Q: What surface does this antibody Fv cover on its target, a lipoyl domain-containing protein from Actinomadura?

The target sequence, possibly a single domain of the protein: MESALVPLVVPQLGTAMDEVAVSRWLVQVGDAVRRGDPVVEIEAAKATSELEAPVDGVVTAIHVAEDAEIEVGQLLAEFEDRS

The starting design: VH: QVQLVQSGAEVKKPGSSVKVSCKASGGTSDYSVIGWVRQAPGQGLEWVGSVLPTYDAVNYARKFQGRVTITADKSSNIAYMELTSLRFEDTAVYYCARSDIDFKRTGGGSGFHRMEVWGQGTTVTVSS VL: QSALTQPPSASGSPGQSVTISCTGTYNTIGRFDFVSWYQQHAGKVPKLMIFEVSKRPSGVPDRFSGSKSGNTASLTVSGLQAEDEADYYCSSKDVRINDQVFGGGTKLTVL

Here is the predicted structure of the unmutated complex.
Amino acid sequence: MESALVPLVVPQLGTAMDEVAVSRWLVQVGDAVRRGDPVVEIEAAKATSELEAPVDGVVTAIHVAEDAEIEVGQLLAEFEDRS
Amino acid sequence: QVQLVQSGAEVKKPGSSVKVSCKASGGTSDYSVIGWVRQAPGQGLEWVGSVLPTYDAVNYARKFQGRVTITADKSSNIAYMELTSLRFEDTAVYYCARSDIDFKRTGGGSGFHRMEVWGQGTTVTVSS
Amino acid sequence: QSALTQPPSASGSPGQSVTISCTGTYNTIGRFDFVSWYQQHAGKVPKLMIFEVSKRPSGVPDRFSGSKSGNTASLTVSGLQAEDEADYYCSSKDVRINDQVFGGGTKLTVL
């Protein structure tokens, strides 16, 4: 059995990336997800965005707590790809 | 076929602790979640927490944060739930239950919402 | 106070259909398809009857069906039989707090 770990990182959401934070996790470690499922809500520049699962798989790690400030490229979570 | 066999009934005093075991026999999966649910006499089901042993992923219901510890021994296929600072209202039947994540048959979501196999239950009585 | 609201009782005669409701919020029922239903006969362990709102595990008869509309999930038992007399619990995940929640249970009586 072989699996690949796939990261979820903070994307560039616009030109102003000050004060970006995790608002709420919608999943926990051990959850099964489908690619495109919303997994985390982030707040940037007074707007809320959802980031989506990058693969069909299992959430294997969550690295950032709710309300934590984050920056572009920061690792948020990891998934075991099971597609 | 998978079976879950739990440790025997316990009588405990307030302020003490209890550790309930849950041994899985039969087939196992790398993605098996073991959940813990309790039921006080004449009451409904209440979530306690879970473990996914493959990733050491443990989750506790907020009500039990700070009083519960859930562990698993992967080599023996035994999961444990320990509840401390016992109160009279902790008197209940404690169940373990198992779900296997099935990527082929689900549309996504969490496997612990599908508790397909249940242990026989462990009665914990808190009495002075 | 259960996070999911079920009627405390329901009843029907053999051969009829009974629907048991389970009402929550957007974050417990409406947002995702995490609803499950468990049957528990007196003195027995719970049994999974429905998962992911409407899916049946192998071995559960198709006269048990599930659905949801908005923030309310429903279990329908058609062709009611005496052995369907039991307590029924809905469950789901509260995604706001990442916690599993149960309804208070419904006692189904077969008249």
């Amino acid at each position: 059995m072989e699996s690949a770990l796939v990261p979820l990182v903070v994307p560039q959401l616009g030109t102003a990336m000050d004060e970006v934070a995790v608002s709420r996790w919608l999943v926990q470690v051990g959850d099964a997800v489908r690619r495109g499922d919303p997994v985390v809500e982030i707040e940037a520049a007074k707007a809320t965005s959802e980031l989506e699962a990058p693969v069909d798989g299992v959430v294997t790690a969550i690295h950032v707590a709710e309300d934590a400030e984050i920056e572009v490229g920061q690792l948020l979570a990891e998934f075991e790809d099971r597609s | 076929q998978v079976q879950l066999v739990q440790s025997g009934a316990e009588v405990k005093k307030p302020g003490s602790s209890v550790k309930v075991s849950c041994k899985a026999s039969g087939g196992t999966s790398d993605y098996s979640v073991i959940g813990w649910v309790r039921q006080a006499p004449g009451q409904g089901l209440e979530w306690v927490g879970s473990v996914l042993p493959t990733y050491d992923a443990v989750n506790y219901a907020r009500k039990f944060q700070g009083r519960v510890t859930i562990t698993a021994d992967k080599s023996s296929n035994i999961a444990y739930m320990e509840l401390t600072s016992l109160r009279f209202e902790d008197t209940a039947v404690y169940y373990c239950a198992r779900s296997d994540i099935d990527f082929k048959r689900t549309g996504g979501g969490s496997g612990f919402h599908r508790m397909e196999v249940w242990g026989q239950g462990t009665t914990v009585t808190v009495s002075s | 106070q259960s996070a999911l609201t079920q009627p405390p009782s329901a009843s029907g005669s053999p051969g009829q259909s009974v629907t048991i409701s389970c009402t929550g919020t957007y974050n417990t029922i409406g947002r995702f398809d995490f609803v499950s239903w468990y049957q528990q006969h007196a003195g027995k362990v719970p049994k999974l009857m429905i998962f992911e709102v409407s899916k049946r595990p192998s071995g559960v008869p198709d006269r048990f069906s599930g659905s949801k509309s908005g923030n309310t999930a429903s279990l329908t038992v058609s062709g009611l039989q005496a052995e369907d007399e039991a307590d029924y619990y809905c469950s789901s995940k509260d995604v706001r707090i990442n916690d599993q929640v149960f309804g208070g249970g419904t006692k189904l009586t077969v008249l």

A: It covers a patch of strands and loops mixing nonpolar and charged side chains. Heavy and light chain residues carry the prefixes H: and L:, target residues carry none, and numbering is sequential along each chain. H:Y31, H:Y55 and H:F103 gather around V58, with both tyrosines hydrogen bonding to E80. L:R31 forms salt bridges with E41 and E50, and L:K93 with D31. All structures and binding effects here are computed predictions, not laboratory measurements.

Q: What does H:I101L in CDR-H3 do?

A: It ranks better than the start and becomes the incumbent. Isoleucine only grazes G30, A32 and V58, whereas leucine rests against A32. The two are the same size, so moving the branch farther from the backbone probably improves the fit.

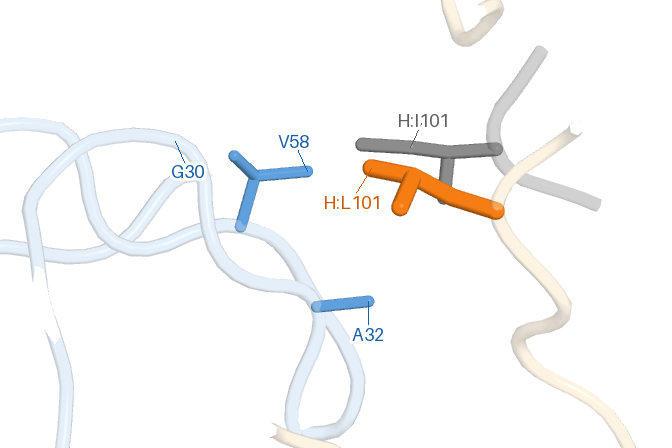
H:I101L near G30, A32 and V58, with the old side chain gray, the new one orange and target residues blue. These views use one predicted model apiece and draw its polar contacts as dashes; some don't hold up in repeat predictions, and the text doesn't count them.

Q: And H:F103D, in the same loop?

A: The design ranks far worse than the incumbent. The phenylalanine lies against A32, G57, V58 and R82, while the aspartate variant has no reliable predicted pose. A small charged group is presumably a poor substitute for a ring covering this largely nonpolar patch.

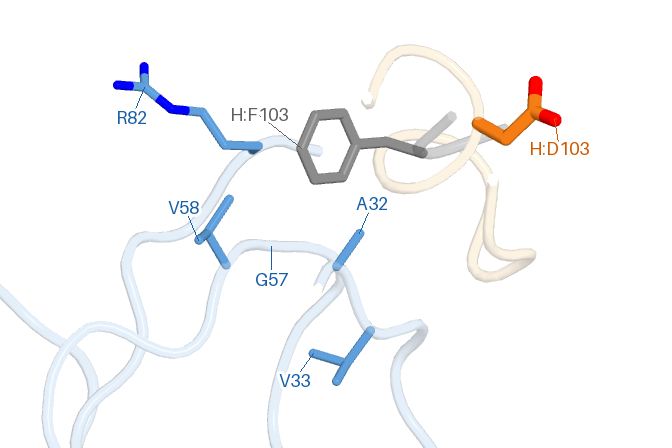
H:F103D, with the variant laid onto the earlier design's pose, beside A32, V33, G57, V58 and R82.

Q: How does L:R96D in CDR-L3 fare?

A: It is predicted to improve binding and is carried forward. The arginine lies against R24 and hydrogen bonds to it through its own backbone, placing like charges together. Aspartate forms a salt bridge with R24 instead. That likely explains the gain, although the positive L:R31 is now close to R24.

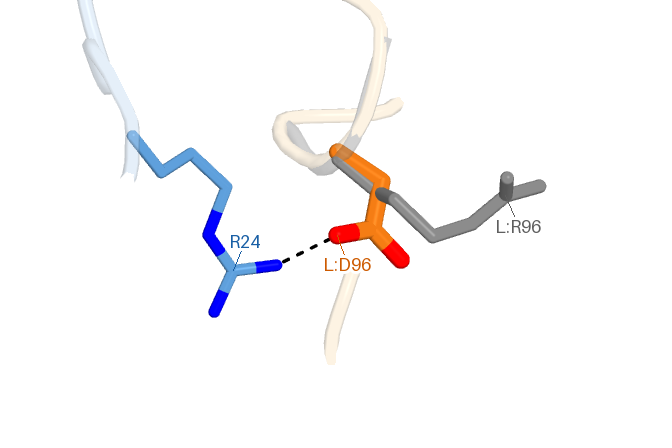
L:R96D beside R24.

Q: What about H:Y55D in CDR-H2 together with L:R31K in CDR-L1?

A: The pair comes out far behind in the prediction. In the incumbent, H:Y55 contacts V58 and T60 and hydrogen bonds to E80, while L:R31 touches L26 and pairs with E41 and E50. The variant cannot be placed with confidence. Aspartate might repel E80, and lysine might bridge the glutamates less well, but neither change is tested alone.

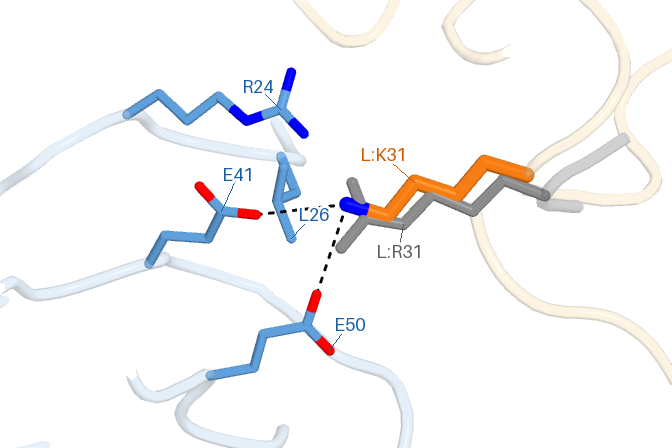
L:R31K with R24, L26, E41 and E50.

Q: What happens with L:N98G in CDR-L3?

A: The ranking is about the same, so the incumbent stays. Asparagine hydrogen bonds to the W25 backbone and, through its own backbone, to Q28; glycine only brushes Q28. H:N59 loses its bonds to Q28 and V29, while L:K93 gains one to Q28. The asparagine side chain appears dispensable.

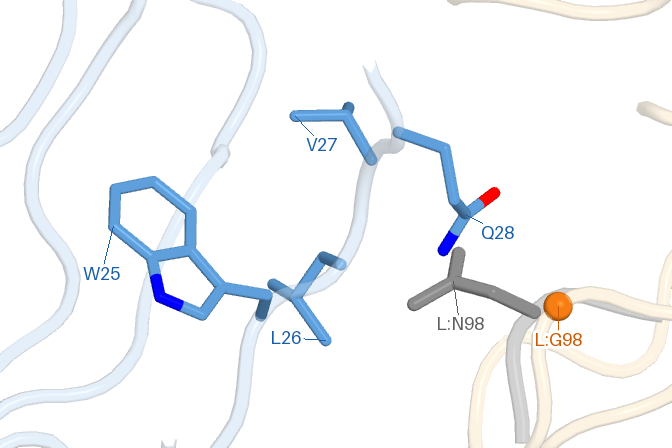
L:N98G with W25, L26, V27 and Q28.

Q: What does H:L101F do?

A: It is expected to reduce affinity. The incumbent's leucine contacts both A32 and V58, but phenylalanine keeps only A32. H:Y55 also loses V58, and backbone hydrogen bonds from H:R105 to R34 and L:N98 to Q28 disappear. The ring may be too bulky, unsettling its neighbors.

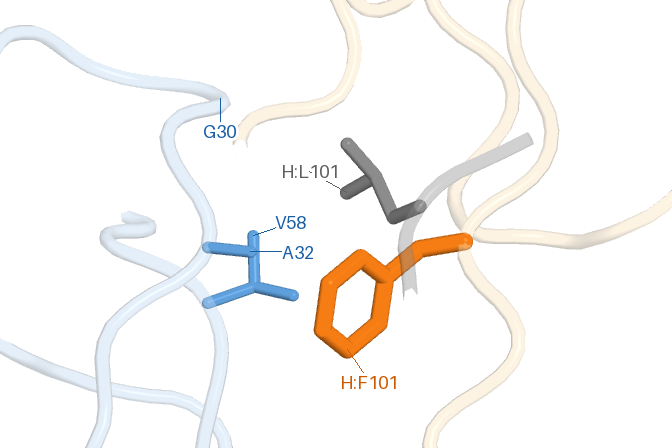
H:L101F with G30, A32 and V58.

Q: How about H:G109D in CDR-H3 with L:N98E?

A: Together they rank worse. H:D109 makes a backbone-to-backbone hydrogen bond with A32, which glycine hardly reaches, and its loop gains bonds to D31 and D37. However, L:E98 gives up the asparagine's bonds to W25 and Q28 and sits near the negative E66. Repulsion is plausible, though this design cannot separate the two changes.

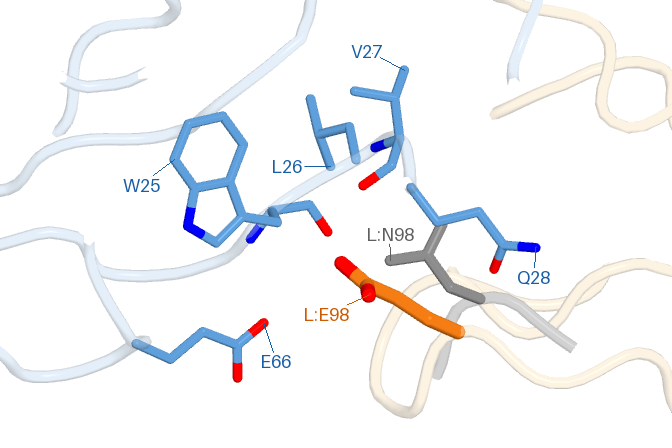
L:N98E with W25, L26, V27, Q28 and E66.

Q: And H:F103Y?

A: This change is predicted to impair binding. Tyrosine retains A32 but loses the phenylalanine's contacts with G57, V58 and R82. The added hydroxyl may not fit, or may be costly to bury, so an aromatic ring alone seems insufficient.

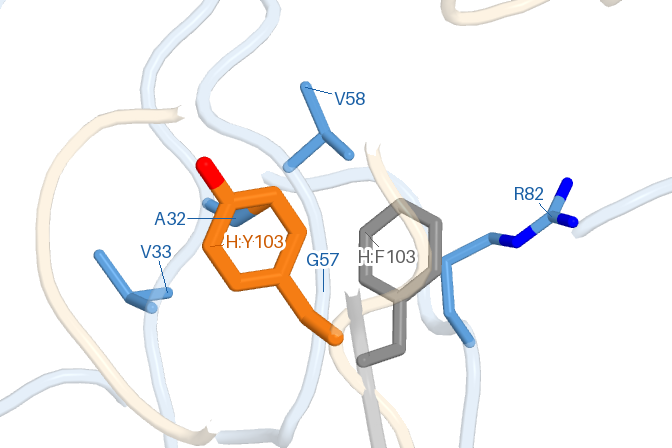
H:F103Y with A32, V33, G57, V58 and R82.

Q: What comes of H:R105E in CDR-H3?

A: Predicted binding is essentially unchanged, and arginine stays. Its backbone hydrogen bonds to R34, whereas glutamate makes only marginal contact there. No salt bridge with R34 appears, which may be why reversing the charge brings no benefit.

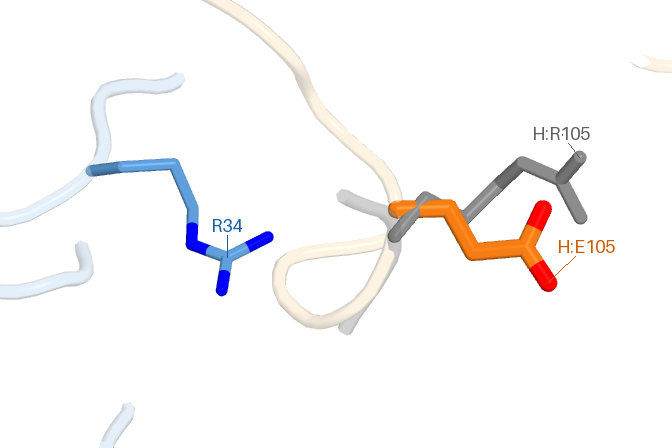
H:R105E beside R34.

Q: What about L:N98D?

A: It comes out behind in the prediction. The asparagine's contacts with W25 and Q28 vanish, and aspartate sits near E66, as glutamate does. Since glycine is tolerated here, the negative charge is a likelier cause than the missing hydrogen bonds.

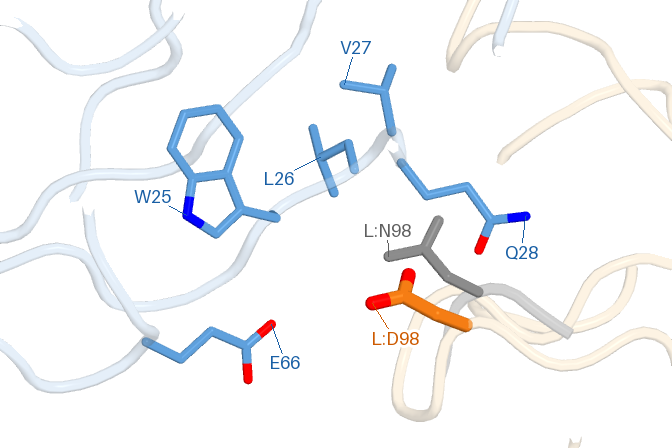
L:N98D with W25, L26, V27, Q28 and E66.

Q: How does H:F112G in CDR-H3 turn out?

A: It is expected to enhance affinity and joins the incumbent. The phenylalanine only skims Q28, and glycine has no consistent target contact. Nearby, the backbone of H:G108 gains a hydrogen bond to D37, and that of H:S110 to the A32 backbone, although bonds to Q28 and R34 are lost elsewhere. Removing the ring may let the loop settle more favorably.

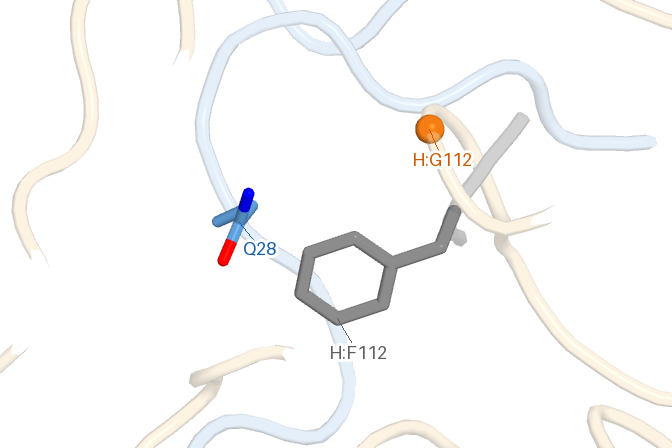
H:F112G beside Q28.

Q: And H:G109S combined with L:N98Q?

A: The combination ranks worse. L:Q98 keeps the bond to the W25 backbone and adds one to the V27 backbone, and H:Y31 and H:N59 gain bonds to E80 and Q28. H:S109 brushes less of the target than glycine does, and H:G108 loses its bond to D37. The loop may prefer glycine, but the contacts do not clearly explain the result.

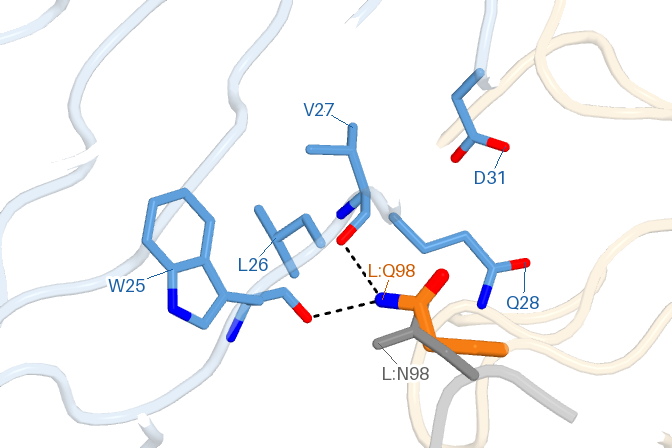
L:N98Q with W25, L26, V27, Q28 and D31.

Q: What do H:S110P and L:N98L do together?

A: They come out ahead in the prediction, and both are kept. Proline trades serine's backbone bond with A32 for packing against V27 and D37. Leucine gives up the bond to W25, keeps Q28 and adds L26. Elsewhere, H:L101 regains V58, and H:Y31 and H:N59 bond to E80 and Q28, while H:G108 lets go of D37. Nonpolar packing and a stiffer loop may both help, but neither change can be credited individually.

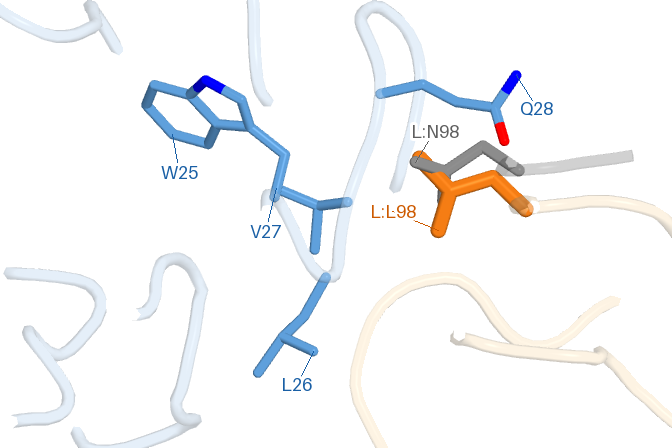
L:N98L with W25, L26, V27 and Q28.

Q: How does H:F103Y fare in this incumbent?

A: It again ranks worse. Phenylalanine covers G57, V58 and R82, whereas tyrosine holds no lasting contact. H:R105 also loses its packing on R34 and the salt bridge it now makes with D37. The hydroxyl seems unwelcome in both backgrounds.

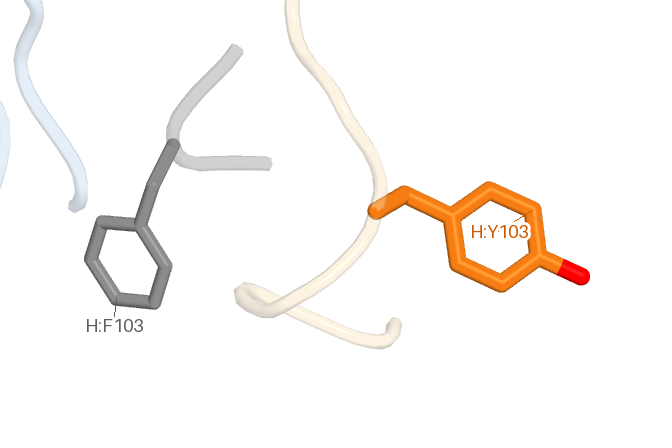
H:F103Y, with the old binder laid onto the new pose and no target residue close enough to be drawn.

Q: What about H:H113K in CDR-H3?

A: It makes no clear difference to the ranking and is not kept. Histidine scarcely reaches D31, while lysine forms a salt bridge with it. D31 already pairs with L:K93, so another positive partner may add little.

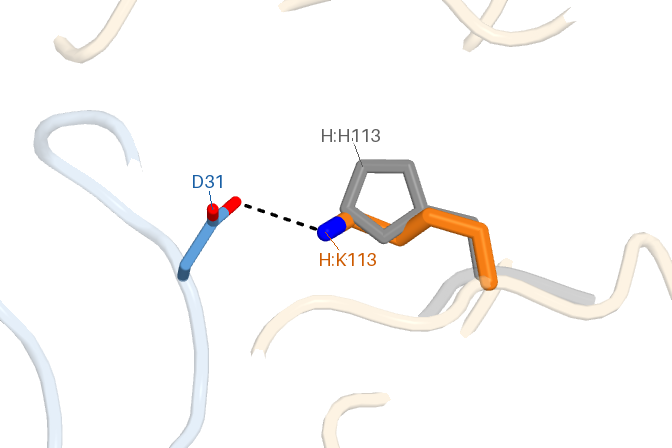
H:H113K beside D31.

Q: And H:L52S in CDR-H2?

A: It comes out roughly level in the prediction, so leucine remains. Leucine rests on G30, which serine only grazes, and H:Y31 loses its V58 contact and its bond to E80. These contacts apparently matter little here, or are offset in ways the contacts do not show.

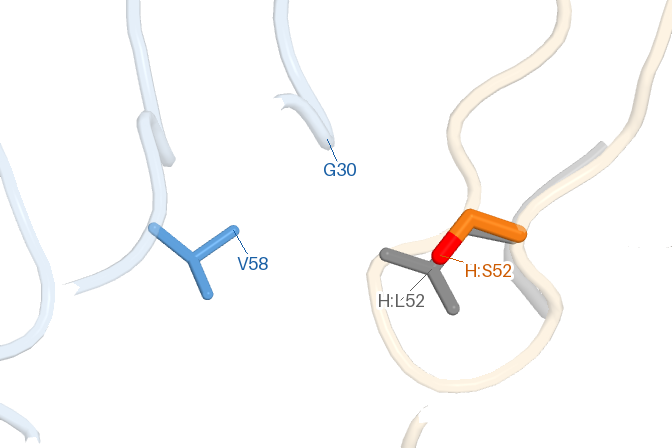
H:L52S with G30 and V58.

Q: Which design is best overall?

A: The one carrying H:I101L, H:S110P, H:F112G, L:R96D and L:N98L. It ranks far better than the start, and its interface is predicted with confidence.

Its sequence is: VH: QVQLVQSGAEVKKPGSSVKVSCKASGGTSDYSVIGWVRQAPGQGLEWVGSVLPTYDAVNYARKFQGRVTITADKSSNIAYMELTSLRFEDTAVYYCARSDLDFKRTGGGPGGHRMEVWGQGTTVTVSS VL: QSALTQPPSASGSPGQSVTISCTGTYNTIGRFDFVSWYQQHAGKVPKLMIFEVSKRPSGVPDRFSGSKSGNTASLTVSGLQAEDEADYYCSSKDVDILDQVFGGGTKLTVL

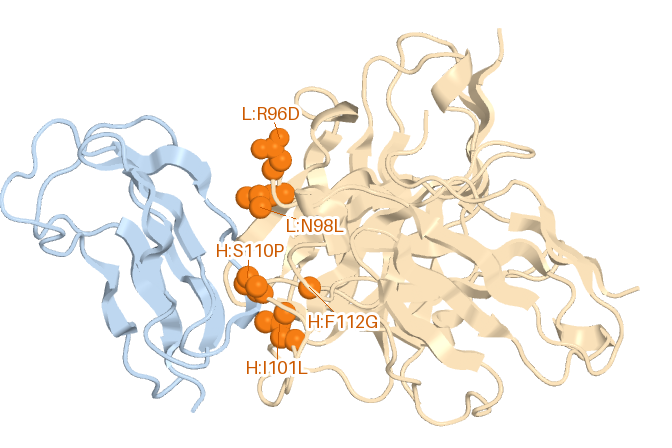
The whole final complex, with the target pale blue, the binder pale orange and side chains that differ from the start as orange spheres.

Q: What does this target want from a binder?

A: The predictions favor well-fitted nonpolar side chains around A32, G57 and V58, namely leucine at H:101 and phenylalanine at H:103. They also favor aspartate at L:96 facing R24, glycine at H:112, and, as a pair, proline at H:110 and leucine at L:98 against the stretch from L26 to Q28.

The modelled interface also rests on H:Y31 and H:Y55 at V58 and E80, L:R31 at E41 and E50, and L:K93 at D31, though none is changed on its own. H:52 and H:113 look more tolerant.

The predictions disfavor phenylalanine at H:101, aspartate or tyrosine at H:103, negative charge at L:98 near E66, and combining H:Y55D with L:R31K. Extra hydrogen bonds or salt bridges do not reliably raise predicted affinity; shape and the surrounding charges appear to matter more.